# Fitting a nanobody to a DUF1330 protein

The target is a DUF1330 domain-containing protein from Actinomycetota, and the sequence used here may be just one domain of it. The binding site spans a helix, neighboring strands and nearby loops, mixing greasy side chains with charged ones.

Target sequence: MATLVVLSTPRVGEEEALQTYVQQVMPLLVGAGGTVVKRVGITDVVAGSPGPGFVFVMDFEKVTTIQDVFRSPAYAALIPVRDRGFERMEILITEDLPSTGG

Starting nanobody: QVQLQESGGGLVQAGGSLRLSCAASGSISGIYGMGWYRQAPGKQRELVAHSLSDGGTLYADSVKGRFTISRDNAKNTVYLQMNSLKPEDTAVYYCNARKEISEMAAMDYWGQGTQVTVSS

Here is the predicted structure of the unmutated complex.
Amino acid sequence: MATLVVLSTPRVGEEEALQTYVQQVMPLLVGAGGTVVKRVGITDVVAGSPGPGFVFVMDFEKVTTIQDVFRSPAYAALIPVRDRGFERMEILITEDLPSTGG
Amino acid sequence: QVQLQESGGGLVQAGGSLRLSCAASGSISGIYGMGWYRQAPGKQRELVAHSLSDGGTLYADSVKGRFTISRDNAKNTVYLQMNSLKPEDTAVYYCNARKEISEMAAMDYWGQGTQVTVSS
């Protein structure tokens, strides 16, 4: 099991580019079998520097499924509009850690 | 774009009250939270109060019991009632709106700020 975590900071004044990126990347992620787990806005930063404004979490069957999306030509075509629409975006591919017994 | 217009700041004596208002206009569909931050000279901007999407409120410890936030969702307007004001409340107060831009992003919008000065 694998989880995509995206931490994003929109670029002011680039709302159209931001929306274009999301409208086009979401079908790639959903089409690869991703399921949205959580969408949360940041309300306060308890410690650390000012961070992202939004956290997006999506589950996938395998780590390699997520990697294949982000290495695809279809995703590569979106990078210019991503970088225009977002000041910062951290895209993290994660795996479940073993559970400890109850 | 979202535009935020603050009003109600000014000079007041310690122990006094002020009421701030902030109205959101423009592309307001998707605003899910509104609130207030403040910044005193030489300090970082800090949360004062925020009205959350579920109807809850969040207050800084330093203002609890003295300040009350309220929100009129139909008008996209947020209010801050400030009672029992102290000189340490002196700051520029900024309205904030949080808007869901897309499935993967939210954006903060800020007002120009309004000065609140509390004299002893």
């Amino acid at each position: 099991m694998a989880t995509l975590v995206v931490l994003s900071t929109p670029r002011v004044g680039e709302e159209e580019a931001l929306q274009t990126y999301v409208q086009q990347v979401m079908p790639l992620l959903v089409g690869a079998g991703g399921t949205v787990v959580k969408r949360v806005g940041i309300t306060d930063v308890v410690a650390g520097s000012p961070g992202p404004g939004f956290v997006f979490v999506m589950d996938f069957e395998k780590v390699t499924t997520i990697q294949d999306v982000f290495r695809s030509p279809a995703y590569a075509a979106l990078i210019p509009v991503r970088d225009r629409g977002f000041e910062r975006m951290e895209i993290l591919i994660t795996e479940d850690l073993p559970s400890t017994g109850g | 774009q979202v535009q935020l217009q603050e009003s109600g700041g000014g000079l007041v004596q310690a122990g006094g009250s002020l009421r701030l208002s902030c109205a959101a206009s423009g592309s307001i569909s998707g605003i899910y939270g509104m609130g207030w931050y403040r910044q005193a000279p030489g300090k970082q901007r800090e949360l004062v109060a925020h009205s959350l999407s579920d109807g809850g409120t969040l207050y800084a410890d330093s203002v609890k019991g003295r300040f009350t936030i309220s929100r009129d969702n139909a008008k996209n307007t947020v209010y801050l009632q400030m009672n029992s004001l102290k000189p340490e409340d002196t700051a520029v107060y900024y309205c904030n709106a949080r808007k869901e831009i897309s499935e993967m992003a939210a954006m903060d919008y800020w007002g120009q700020g309004t000065q609140v000065t509390v004299s002893s």

Numbering runs sequentially along each chain, without an antibody numbering scheme. At the start, the nanobody's CDR3 loop reaches target helix residues L18, V22 and M26 and strand residues R39, F54 and F56. Every mutation is in the nanobody and is made on the best design so far. All structures and binding changes here are computed, and none has been checked by experiment.

## 1. I101P

Problem: I101 in CDR3 rests against target E15 and L18, and its backbone hydrogen-bonds to Q19. What does proline do here?

Solution: It is expected to hurt badly, and no reliable binding pose emerges. Proline restricts the backbone and has no amide hydrogen, which may disturb the loop's fit against the helix.

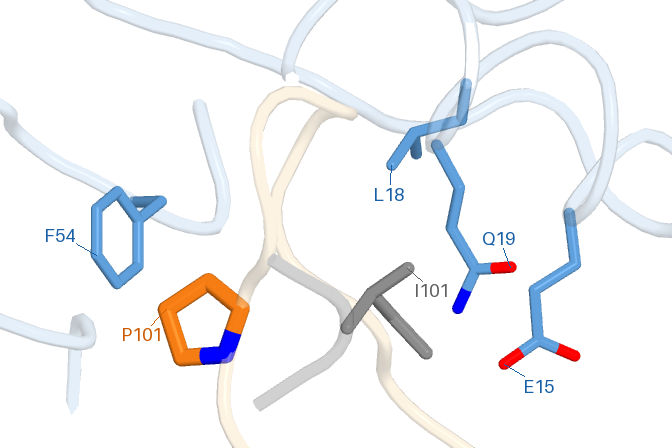
I101P laid onto the earlier pose near target E15, L18, Q19 and F54, with the old side chain gray, the new one orange and target residues blue. In every panel, a dashed line is a polar contact in that particular model; the text counts only contacts that most of the models share.

## 2. L52M/I101M/Y109G

Problem: L52 in CDR2 grazes target T43, Y109 in CDR3 grazes E15, and I101 lies against the helix. How do two methionines and a glycine fare?

Solution: Predicted affinity is far lower, with no trustworthy pose. Added flexibility could be responsible, but the mutations cannot be judged separately.

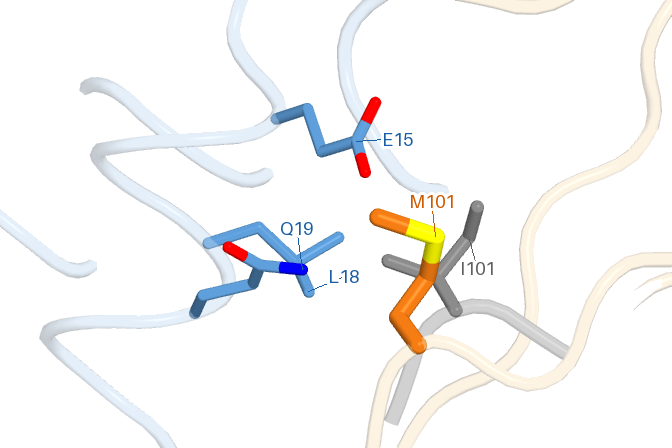
I101M near target E15, L18 and Q19.

## 3. E103Q/M107I

Problem: In CDR3, E103 touches target M26 and M107 touches P10. What follows from removing a charge and adding a branched side chain?

Solution: The pair is predicted to be neutral. Q103 trades the M26 contact for a backbone hydrogen bond to target R39, while I107 reaches V12 as well as P10. The starting design stays.

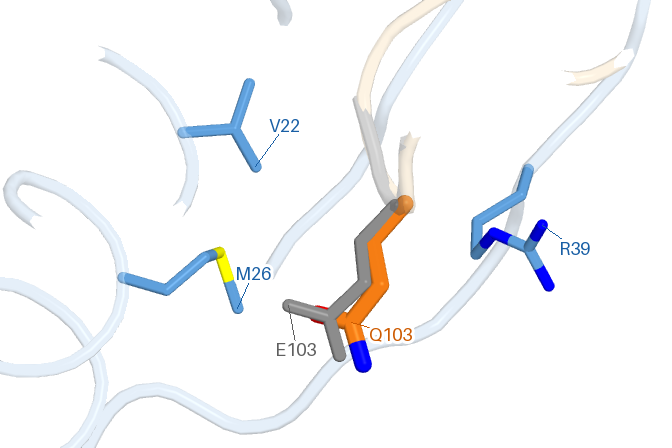
E103Q near target V22, M26 and R39.

## 4. K99N/A105L/A106T

Problem: Within CDR3, K99 skims target E15, A105 meets L18 and F86, and A106 meets F54. What happens when the lysine becomes neutral and both alanines grow?

Solution: The design comes out far behind in the prediction, and its placement is uncertain. Crowding is possible in this pose, though no single mutation can be blamed.

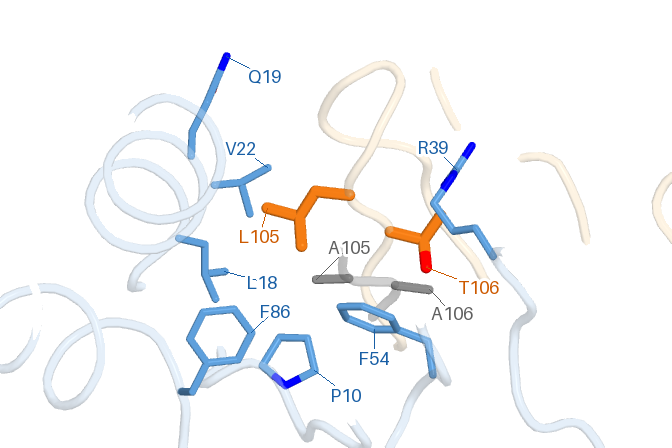
A105L/A106T near target L18, V22, F54 and F86.

## 5. Y32L/R98N/E100T

Problem: Y32 in CDR1 brushes target G41. In CDR3, R98 hydrogen-bonds to the backbone of target I42 and T43, and E100 forms a salt bridge with R39. How do shorter, uncharged replacements compare?

Solution: They bring a large predicted loss and no dependable pose. Asparagine lacks arginine's reach and threonine cannot form a salt bridge, so lost polar anchors are a plausible cause.

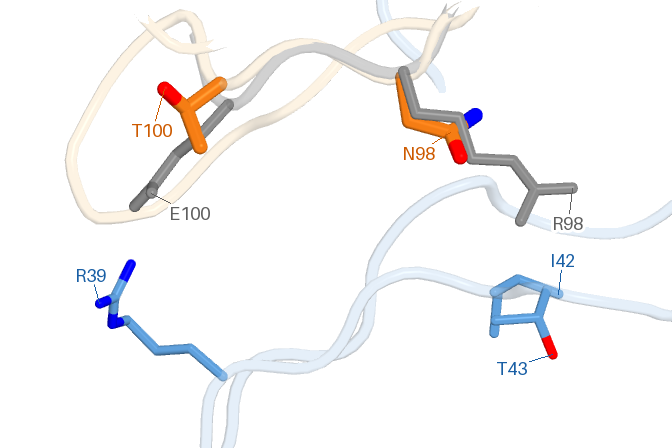
R98N/E100T laid onto the earlier pose near target R39, I42 and T43.

## 6. H50R/E103F

Problem: H50 in CDR2 has no steady target contact, while E103 touches target M26. What do arginine and phenylalanine bring?

Solution: Together they are expected to help, and this becomes the best design so far. R50 reaches target T43. F103 settles against M26, V36, R39 and F56, with a backbone hydrogen bond to R39. An aromatic ring probably suits this largely greasy patch better than a carboxylate, though either mutation could drive the gain.

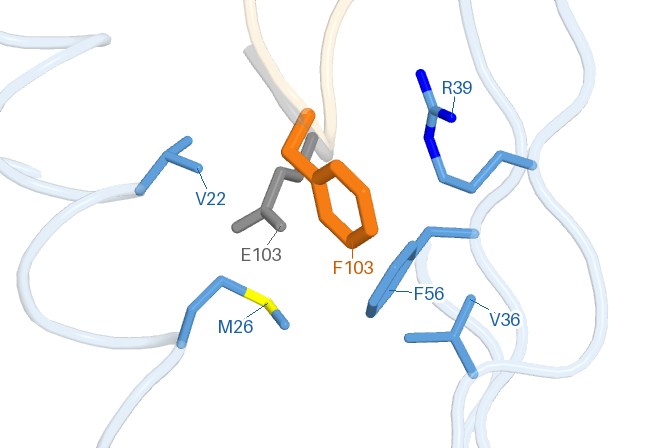
E103F near target V22, M26, V36, R39 and F56.

## 7. M107I

Problem: M107 still touches target P10. What does isoleucine do by itself in this new background?

Solution: It is predicted to be strongly deleterious. I107 keeps the P10 contact, but nanobody R98 loses target T43 and nanobody Y32 loses G41. Branching close to the backbone may shift the loop in this setting.

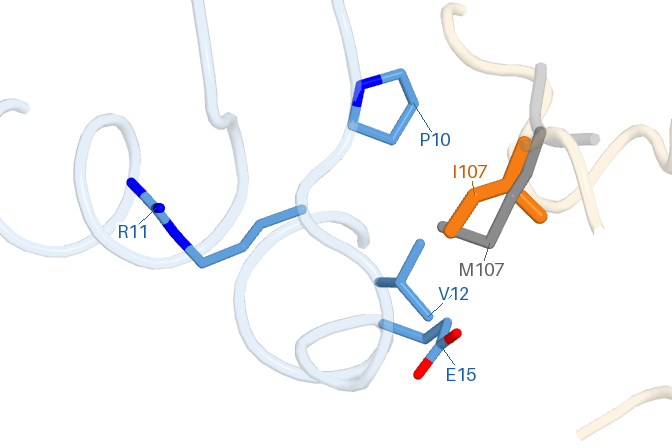
M107I near target P10, R11, V12 and E15.

## 8. G56S/S102A/M107I

Problem: G56 in CDR2 makes no steady contact, S102 in CDR3 skims the target helix and R39, and M107 touches P10. How does isoleucine fare alongside these two small changes?

Solution: This is a predicted gain, and all three mutations carry forward. The pose shifts: I107 now contacts target P10, V12, E15 and L18, and A102 meets Q19, while S56 stays unengaged. Nanobody R98 again loses T43, but framework residues Y37, Q44 and L47 pick up target T43, S49 and D44, respectively. Since M107I alone is predicted to hurt, its value seems to depend on the accompanying mutations.

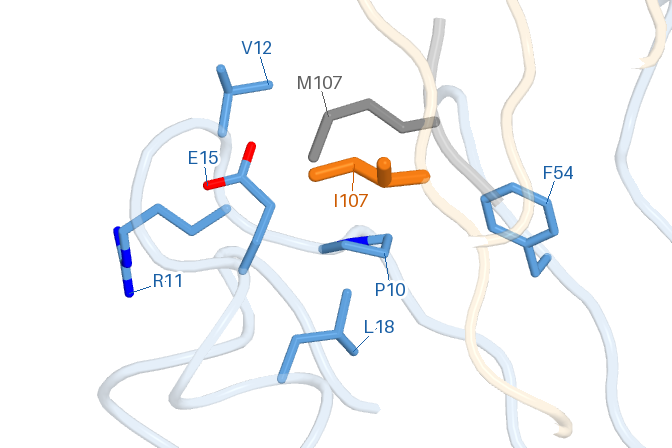
M107I near target P10, V12, E15, L18 and F54.

## 9. D108F

Problem: D108 in CDR3 sits against target F54. What if it becomes aromatic too?

Solution: Predicted affinity drops sharply, and no convincing pose is found. The ring may be too large, or aspartate may help shape the loop.

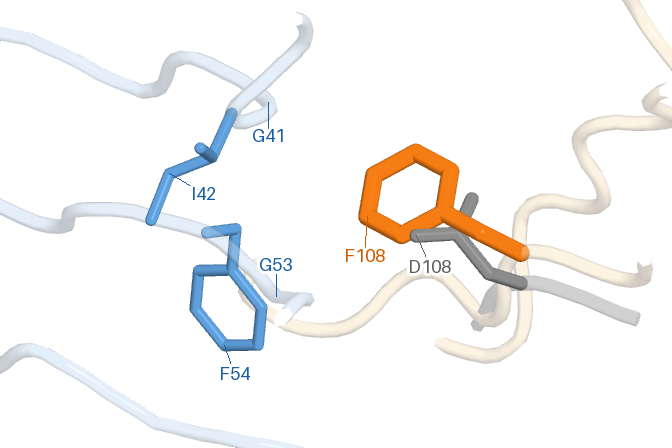
D108F near target G41, I42, G53 and F54.

## 10. Y32R/A105Q/A106F

Problem: Y32 now grazes target F54, A105 touches V22, and A106 touches F54. What comes of arginine, glutamine and phenylalanine here?

Solution: The prediction is essentially unchanged, so the mutations are not kept. Q105 and F106 retain the alanines' partners, and R32 has no steady one. This pose apparently accommodates the extra bulk without rewarding it.

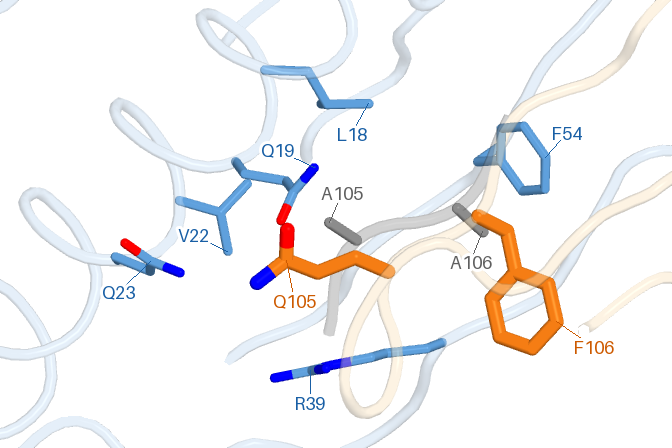
A105Q/A106F near target L18, Q19, V22, R39 and F54.

## 11. I28T

Problem: I28 in CDR1 has no steady contact with the target. Does a polar replacement matter?

Solution: The design comes out behind in the prediction. T28 makes no steady contact either, so the interface offers no explanation.

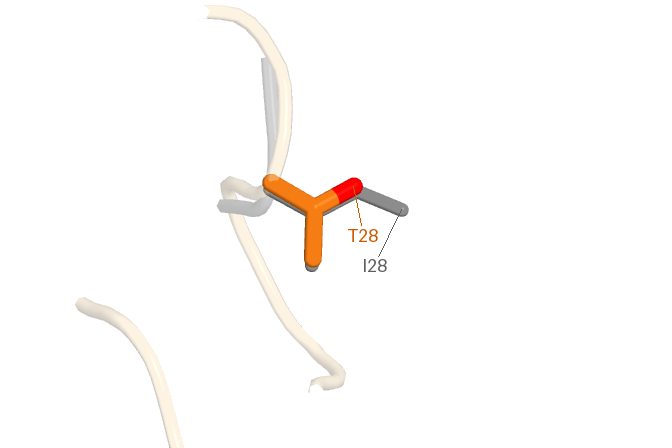
I28T, with no target residue close enough to draw.

## 12. I101T

Problem: I101 lies against target E15 and L18. How does threonine, also branched but smaller and polar, compare?

Solution: It is expected to hurt. T101 touches target Q19 instead, while nanobody A102 loses Q19 and I107 loses E15, despite some new contacts nearby. Isoleucine's shape and greasy surface probably fit L18 better.

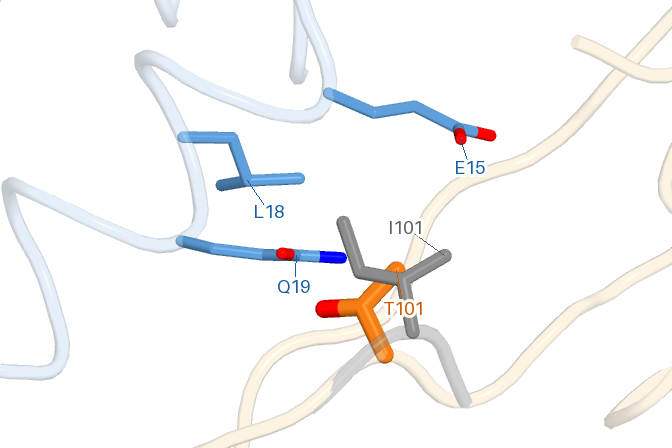
I101T near target E15, L18 and Q19.

## 13. F103I/D108E

Problem: In the current pose, F103 only brushes target V22, and D108 touches F54. What do an aliphatic side chain and a longer acid do?

Solution: The result is a large predicted loss. I103 reaches target M26, R39 and F56, but E108 has no steady contact. The pose moves and the contacts from nanobody Y37, Q44 and L47 vanish, which may outweigh the local packing.

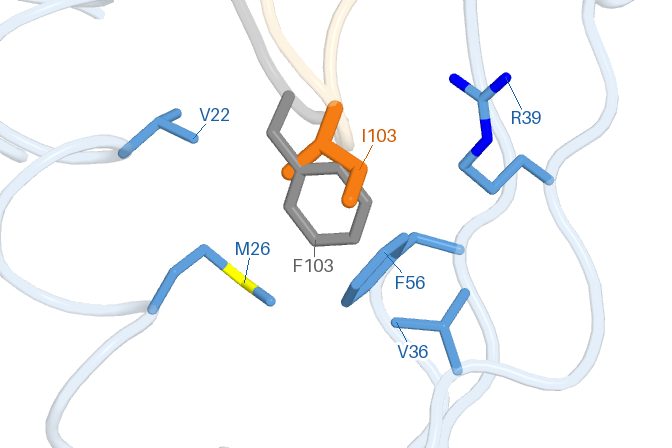
F103I near target M26, V36, R39 and F56, with the old binder laid onto the new pose.

## 14. D108M

Problem: Can flexible, uncharged methionine take over from D108 beside target F54?

Solution: It is predicted to be highly deleterious, leaving no reliable pose. Flexibility apparently cannot make up for aspartate's compact size or charge.

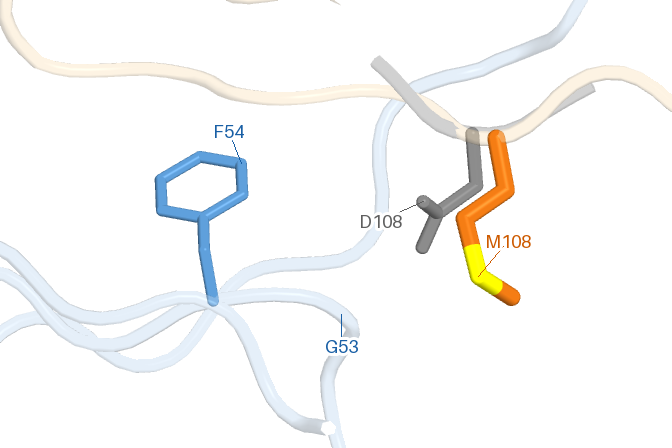
D108M near target G53 and F54.

## 15. I107V/Y109L

Problem: I107 contacts target P10, V12, E15 and L18. Y109 rests on V12 and E15 and hydrogen-bonds to E15. What happens when both shrink?

Solution: Predicted affinity is much lower, and the complex is not modelled with confidence. Valine offers less surface and leucine lacks the hydroxyl, so either could loosen this corner.

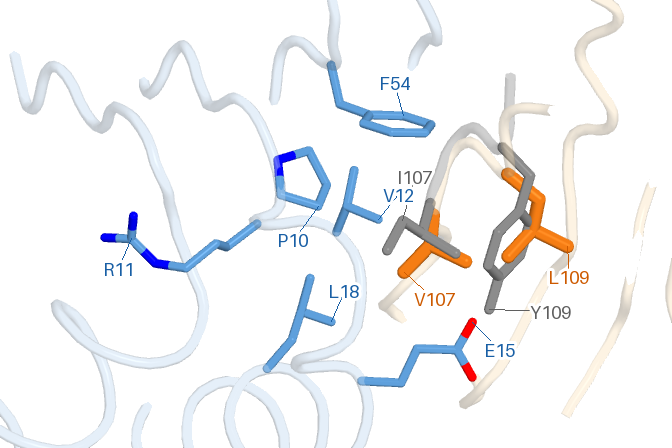
I107V/Y109L near target P10, V12, E15 and L18.

## 16. D108L

Problem: Leucine resembles aspartate in shape but is nonpolar. How does it fare at position 108, against target F54?

Solution: It falls far behind in the prediction, without a credible pose. Shape alone seems insufficient, which suggests that a short side chain with a carboxylate matters.

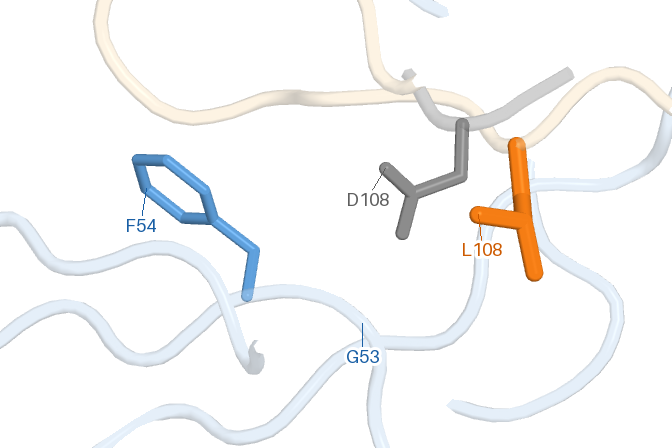
D108L near target G53 and F54.

## 17. R50S/M104D/I107F

Problem: R50 touches target T43, M104 in CDR3 lies against V36 and R39, and I107 sits between P10 and the helix. What do serine, aspartate and phenylalanine change?

Solution: They are expected to hurt considerably. D104 forms a salt bridge with target R39 but gives up V36, S50 loses T43, and F107 swaps V12 for E14. The new charge pair apparently cannot offset the other changes.

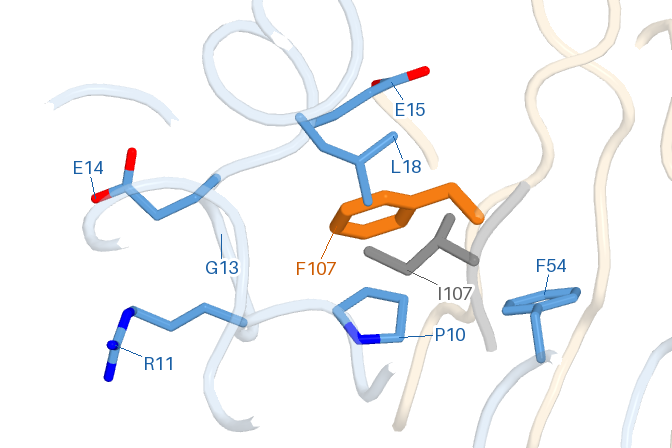
I107F near target P10, E14, E15 and L18.

## 18. R50G/F103Y

Problem: R50 touches target T43, and F103 grazes V22. What follows from removing one side chain and adding a hydroxyl to the other?

Solution: A steep predicted loss follows. Y103 reaches target M26, V36 and R39, but G50 has no steady contact, and the shifted pose loses the contacts from nanobody Y37, Q44 and L47. As in design 13, more contact at 103 may cost the framework its hold.

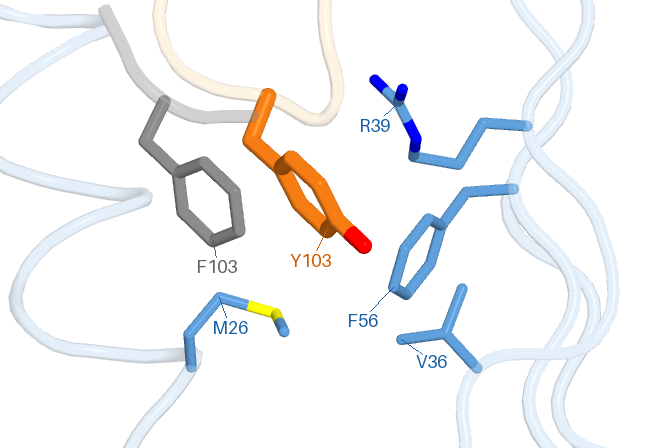
F103Y near target M26, V36, R39 and F56.

## 19. Y32L

Problem: Y32 only skims target F54. What does leucine do here on its own?

Solution: It is predicted to be beneficial and is kept. L32 has no steady target contact, so the contacts do not explain the gain.

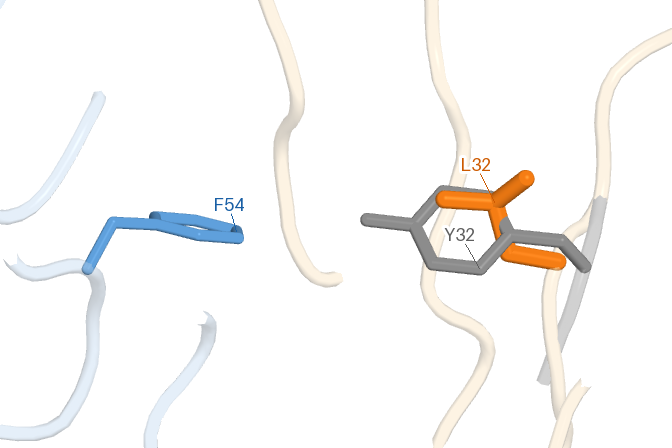
Y32L near target F54.

## The resulting nanobody

The best design overall carries Y32L/H50R/G56S/S102A/E103F/M107I. Its predicted affinity is far higher than at the start, and its interface is modelled with confidence.

Final sequence: QVQLQESGGGLVQAGGSLRLSCAASGSISGILGMGWYRQAPGKQRELVARSLSDGSTLYADSVKGRFTISRDNAKNTVYLQMNSLKPEDTAVYYCNARKEIAFMAAIDYWGQGTQVTVSS

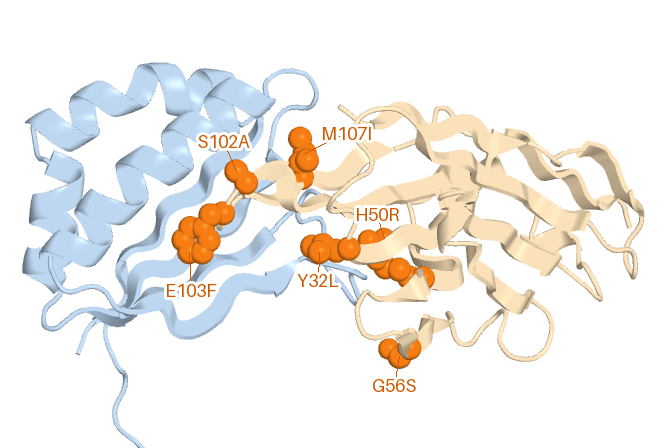
The final complex, with the target pale blue, the nanobody pale orange and side chains that differ from the start as orange spheres.

## What this target wants

The predictions favor a CDR3 with greasy side chains against the target's helix and nearby strands. In the final pose, nanobody I101 and I107 cover target L18, I107 also reaches P10 and V12, and M104 lies on V36. Alanines suffice at 102, 105 and 106.

Polar anchors surround this packing: nanobody R98 binds the backbone of target G41 and I42, E100 pairs with R39, and Y109 hydrogen-bonds to E15. Nanobody Y37, L47 and R50 hold target T43 and D44. Evidence for these anchors comes from modelled contacts and combined mutations.

The predictions most clearly favor keeping aspartate at 108 and isoleucine at 101. They also prefer leucine to tyrosine at 32 and isoleucine to threonine at 28, for unclear reasons. They argue against hydrophobic replacements at 108, proline or threonine at 101, and combinations that shorten R50 or gain contacts at 103 while pulling the framework away.